# Reading the interface between a minibinder and a Thermofilum cation transporter

The target was a cation transporter from Thermofilum sp., or possibly one domain of it: MKAPLAGLRVRIAELRVRGIGCEGCVLPGKEKILKLRGVRSVKVYGSLVEVEYDEGETGLEAIVKALEPFYLVAVESDRPVEHR

The starting binder was: SVRRLMLRVVRTIRRIADADVEYSEAKAAEILAAAARFIAAFEGSDETDEDVTIMYHVLRNLRYNYENGYVEPARDVYYVAIRNARRIDAALQ

Modelled complex:
Amino acid sequence: MKAPLAGLRVRIAELRVRGIGCEGCVLPGKEKILKLRGVRSVKVYGSLVEVEYDEGETGLEAIVKALEPFYLVAVESDRPVEHR
Amino acid sequence: SVRRLMLRVVRTIRRIADADVEYSEAKAAEILAAAARFIAAFEGSDETDEDVTIMYHVLRNLRYNYENGYVEPARDVYYVAIRNARRIDAALQ
């Protein structure tokens, strides 16, 4: 039986999040996606939200759906994290 | 109830958007005037309904950007408010 590879594929997504007029306005969305199993970090740079996640535990769709009630969200990139 | 106040705001947003969805400062002002009682009631409550909480944060965000003259964010939040109002109204069916 081959060992599962779940958790070995960490990805970083860059989301353009519009509707942020102040730094505090992202907090509800940030807290919601940090509670998703598999989300490892959330960093906010103005209207850019960077999410590091384990694709074996969660997916980009779930992350986007956590933000969509509060903001206009567009995925700009989603790529694997290479250890080298 | 706070939820009933939210639904009044939802109906106002729907009426405004169904007539003409394009953002204007006058539309933001009208929505915020309708939302004032809802926002105040939410802040004085321990409400936990998810839709009520979402609408509260969206409308508070609209108010902040409108009052500070941040036109682009206010417009974006206006469309978020419409999307939520349409979703909430559809779920009542």

All structures and binding outcomes described here were predicted by computation, and none came from an experiment.

## The contact faces of helices 3 and 4

The D76N variant's affinity was estimated to be far lower than that of the starting design, which served as the reference (the best design so far, on which each variant was built). Binder D76, on helix 4, had formed a salt bridge with target R18 and rested against both R18 and L72. With asparagine there, the binder could not be placed reliably on the target. Asparagine keeps roughly the shape of aspartate but lacks its charge, which suggested that the charge mattered.

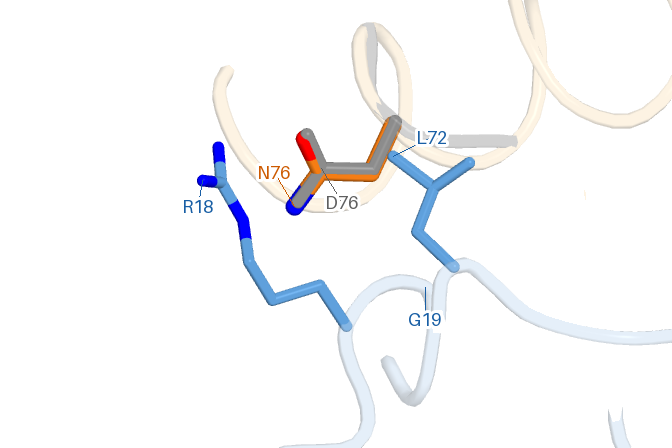
D76N overlaid on the reference pose, with the old side chain in gray, the new one in orange, and target R18, G19 and L72 in blue. The close-ups each come from a single predicted structure, whose polar contacts are dashed; the text follows the consensus of the predictions, so the two can differ.

After N61R, the binder was predicted to bind more loosely than the reference. Binder N61, on helix 3, had hydrogen-bonded to the backbone of target G19 and lain against C25. Arginine kept the G19 bond, added one to the backbone of target F70, and traded C25 for Y71. Meanwhile, binder Y64 lost its contact with target G21. Fitting in the long, charged side chain may have cost more than the added bond returned.

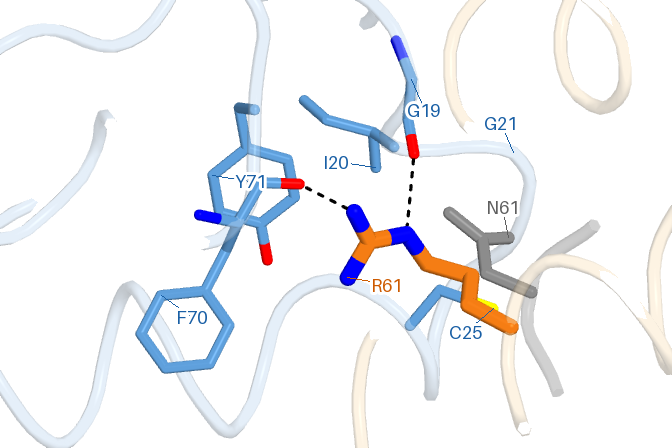
N61R with target G19, I20, G21, C25, F70 and Y71.

In terms of predicted binding, D76I was a large step backward. Where aspartate had paired with target R18 and touched L72, isoleucine left no dependable model of the complex. A hydrophobic side chain might seem a reasonable neighbor for a leucine, but it offers nothing to the charge of an arginine, which was probably the greater need.

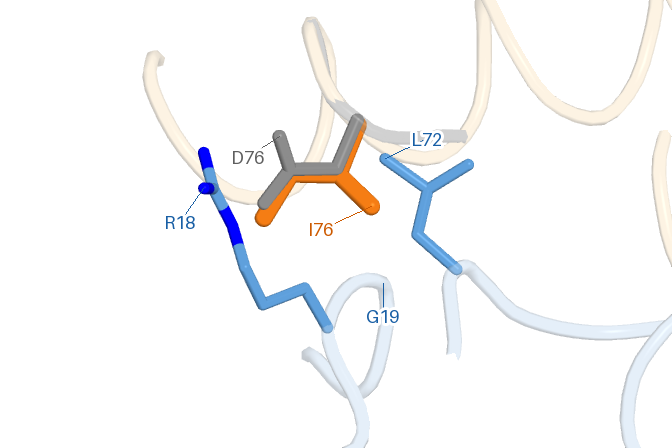
D76I superimposed on the reference pose, beside target R18, G19 and L72.

The I54W variant looked, in the modelling, like a far worse binder than the reference. Binder I54, on helix 3, had sat against target P69 and F70, a nonpolar patch well matched to isoleucine. No trustworthy bound arrangement emerged with tryptophan. Since it is also hydrophobic, the likelier problem was a large, rigid ring system with too little room.

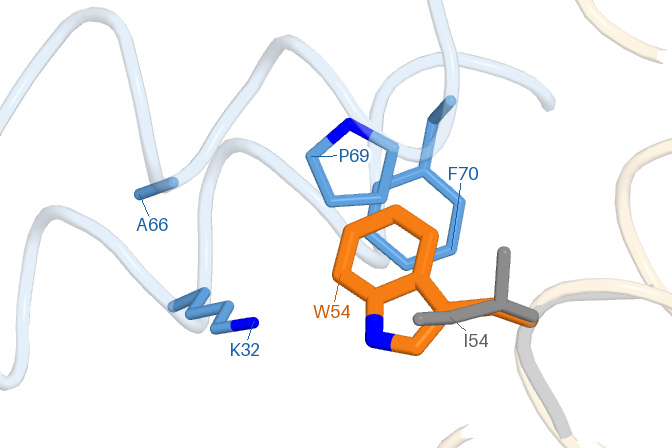
I54W laid onto the reference pose, with target K32, A66, P69 and F70.

E50F rendered the binder less sticky toward the target, according to the prediction. Binder E50, on helix 3, had made a salt bridge with target K32, whereas phenylalanine only grazed K32 and P69. Binder Y64 also lost its contact with target G21. The missing salt bridge was not necessarily the cause: a bulky ring with little to bury itself against, or the change at Y64, could have been responsible.

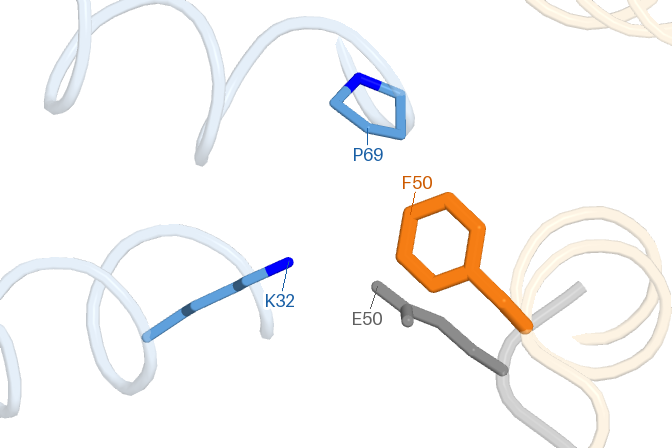
E50F near target K32 and P69.

Introduced into this binder, N61D was a predicted setback for binding. Aspartate touched target G21 but kept neither the hydrogen bond to the G19 backbone nor the contact with C25. Size could hardly explain this, because the two side chains are so alike. More plausibly, a negative charge with no hydrogen-bond donor suited this uncharged stretch of the target less well than a neutral amide.

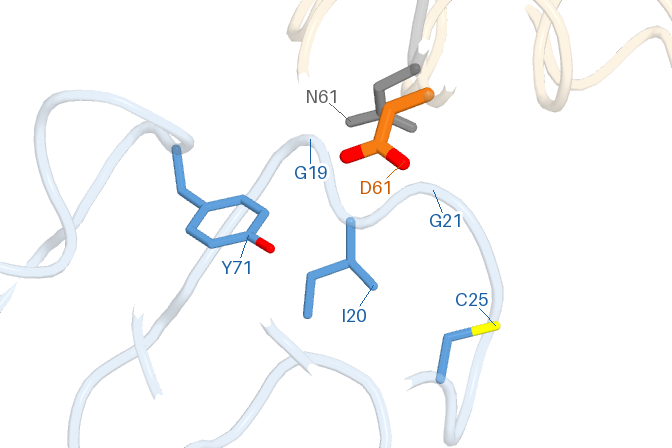
N61D with target G19, I20, G21, C25 and Y71.

The I54A variant's affinity was estimated to be lower than that of the reference. Alanine still reached target F70 but no longer P69, and a new contact between binder N84 and target P69 evidently did not compensate. Taken with I54W, this suggested that position 54 needed enough nonpolar bulk to span both target residues without crowding them.

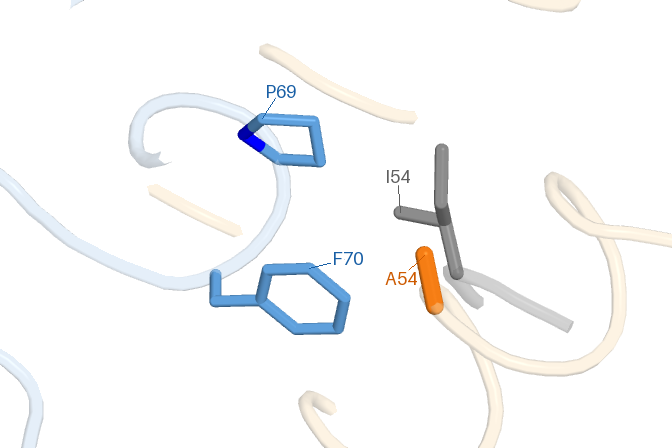
I54A facing target P69 and F70.

After D76S, the binder was expected to bind much more loosely, and its position on the target became uncertain. Serine is small and polar, but it is neutral and cannot reproduce the salt bridge that aspartate had made with target R18. As with asparagine, the ability to form hydrogen bonds appeared to be no substitute for charge.

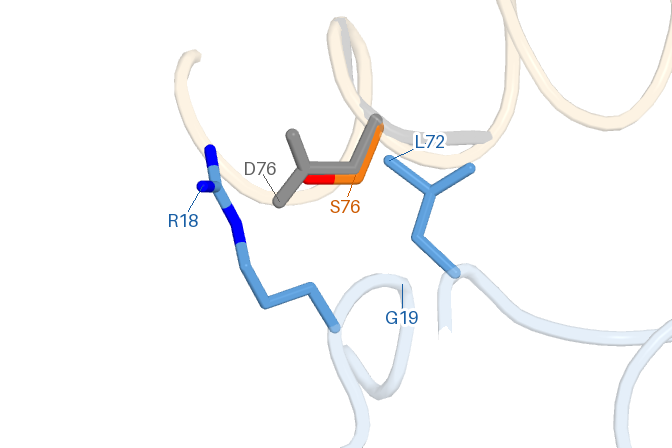
D76S overlaid on the reference pose, with target R18, G19 and L72.

## Around the target's G19–C22 loop and F70–L72 segment

For computed binding, N65R was a large step backward from the reference, which was still the starting design. Binder N65, on helix 3, had only brushed target G21, yet arginine there left no reliable complex to inspect. So slight an original contact did not explain the size of the loss. One possibility was that a long, positive side chain could not be accommodated so near the target loop.

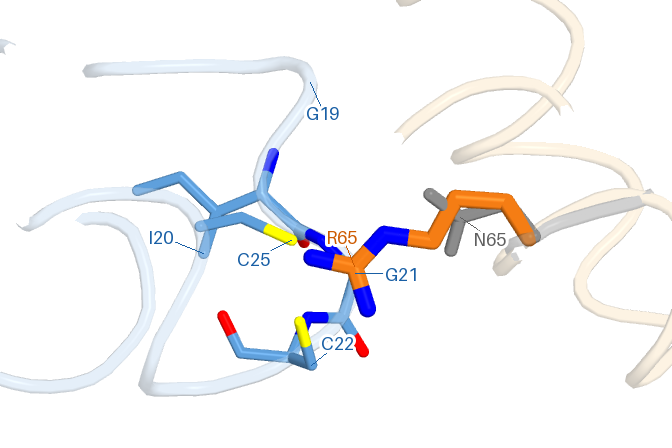
N65R superimposed on the reference pose, with target G19, I20, G21, C22 and C25.

The modelled N61K variant looked like a far worse binder than the reference. Like arginine, lysine kept the hydrogen bond to the backbone of target G19 and added one to that of F70. It lay against target C22 in place of C25, and binder H57 lost its contact with target P28. Again, a long, charged residue gained a bond while a neighbor lost packing, although the contacts did not establish why lysine fared worse than arginine.

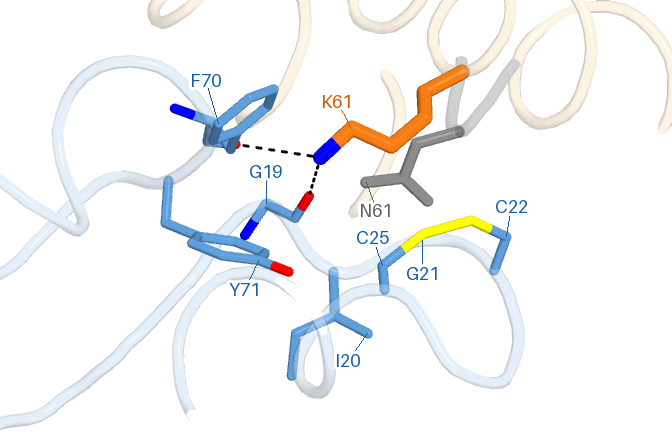
N61K among target G19, I20, G21, C22, C25, F70 and Y71.

V80K was predicted to make the binder much less sticky toward the target. Binder V80, on helix 4, had nestled against target F70, Y71 and L72, and the lysine variant could not be positioned with any certainty. A compact hydrophobic side chain suits such aromatic and aliphatic neighbors. Lysine would probably have had to bury its charge among them or push the surfaces apart.

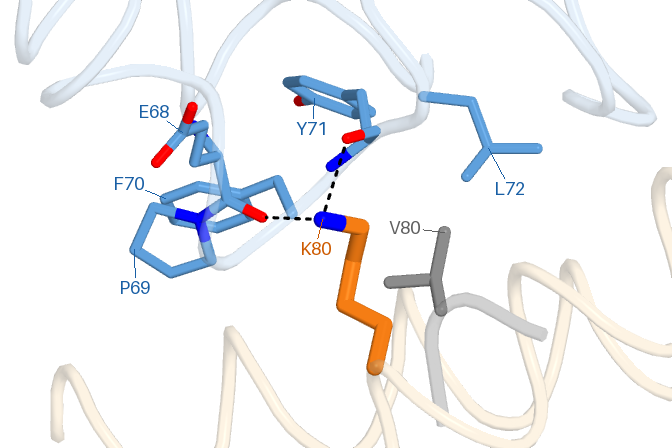
V80K with target E68, P69, F70, Y71 and L72.

Introduced into the binder's loop between helices 3 and 4, Y70L was a predicted improvement for binding. Binder Y70 had made only glancing contact with target G21, whereas leucine settled against it. Binder N65 gained hydrogen bonds to the backbone of target G19 and G21, and binder P73 came into contact with G19, while binder N61 gave up its bond to G19. Glycine has no side chain, so its backbone is open to a close approach, and the smaller leucine may have let this part of the binder fit more snugly. Y70L was carried forward, and this variant became the reference.

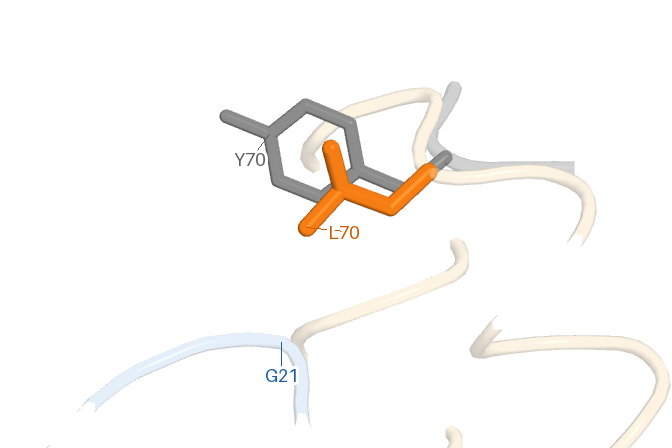
Binder mutation Y70L beside target G21.

## From helix 3 to the start of helix 4

The E50D variant's affinity was estimated to be close to that of the Y70L reference. Aspartate kept the negative charge but, being shorter, lost the salt bridge to target K32 and made no persistent contact with the target. That bridge therefore seemed to contribute little, which pointed to the phenylalanine itself as the trouble in E50F. The reference kept E50.

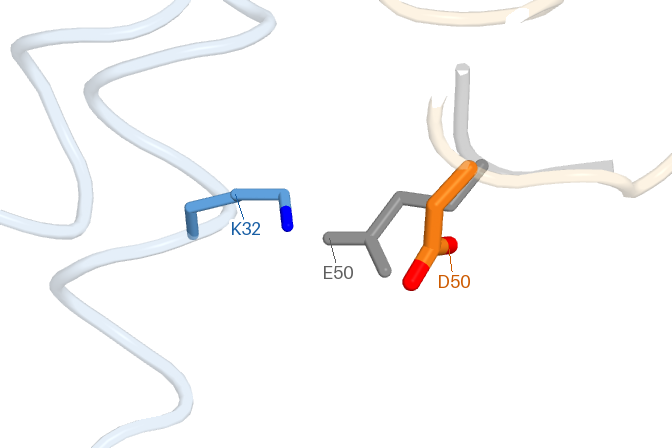
E50D near target K32.

After N61Y, the binder was predicted to bind more loosely. In the current reference, binder N61 simply rested against target C25. Tyrosine reached target P28 and Y71 instead, and binder N65 lost its hydrogen bond to the backbone of target G21. The ring may have disturbed the fit along the target loop. Together with the arginine, aspartate and lysine variants, this suggested that position 61 favored a side chain both small and neutral.

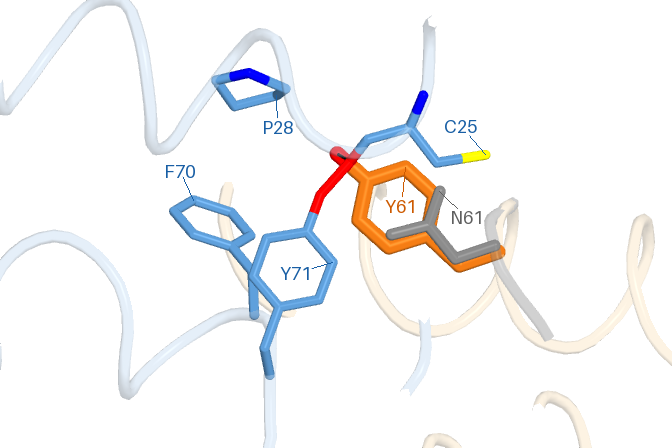
N61Y with target C25, P28, F70 and Y71.

In terms of modelled binding, D76V was a major step backward from the reference. Aspartate had still been paired with target R18 and in contact with L72, and valine gave no credible bound structure. Even with Y70L present, the binder apparently depended on this charge, since every neutral replacement tried, polar or hydrophobic, had fared far worse.

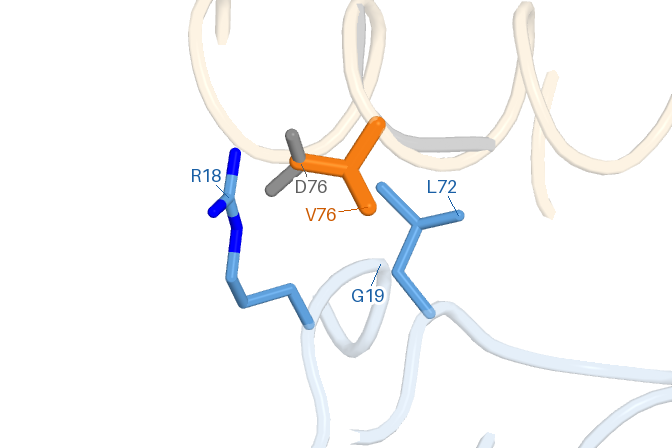
D76V laid onto the reference pose, with target R18, G19 and L72.

The P73E variant looked, by prediction, like a better binder than the reference. Binder P73, near the start of helix 4, had lain against target G19, and glutamate lay against I20 instead. Its flexible methylene groups may have fitted the target loop better than the rigid proline ring did, and a negative charge is generally comfortable at the beginning of a helix. No new salt bridge appeared, so the contacts gave no grounds for crediting a charge pair. P73E was carried forward.

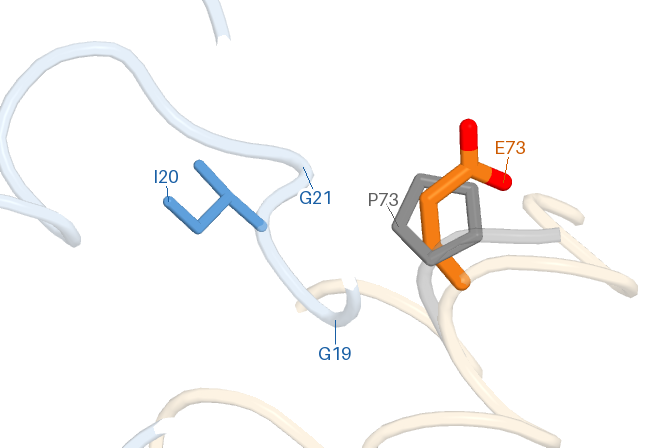
P73E beside target G19, I20 and G21.

## The interface as a whole

The best design overall was Y70L/P73E, which had a confidently modelled interface and was predicted to bind far better than the starting design. Its sequence was: SVRRLMLRVVRTIRRIADADVEYSEAKAAEILAAAARFIAAFEGSDETDEDVTIMYHVLRNLRYNYENGLVEEARDVYYVAIRNARRIDAALQ

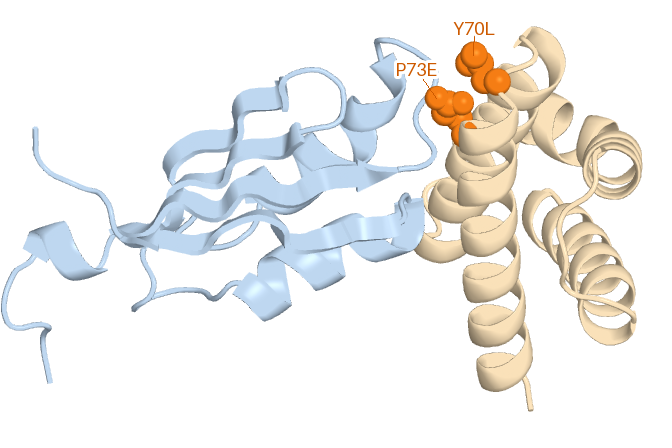
The whole final complex, with the target in pale blue, the binder in pale orange, and the side chains changed by Y70L/P73E as orange spheres.

On binder helix 4, the predictions favored a negative charge at position 76, where aspartate paired with target R18, and a compact hydrophobic residue at 80, against target F70, Y71 and L72. On helix 3, they favored a medium-sized hydrophobic residue at 54, spanning target P69 and F70, and small neutral amides at 61 and 65, which met target C25 and the backbone of G19 and G21, respectively. Along that same target loop, they preferred leucine to tyrosine at binder position 70 and glutamate to proline at 73. Position 50 accepted either acidic residue, with or without a salt bridge.

Other binder residues took part in the interface but were never mutated, so their preferences remained untested. H57 lay against target P28 and F70, and Y64 against target G21 and C22. R83 hydrogen-bonded to the target backbone at E68 and Y71, and N84 did so at P69.

The changes to avoid, by these predictions, were removing the charge at binder position 76, placing long positive side chains at 61, 65 or 80, making 61 acidic, shrinking 54 to alanine, and putting bulky aromatic rings at 50, 54 or 61.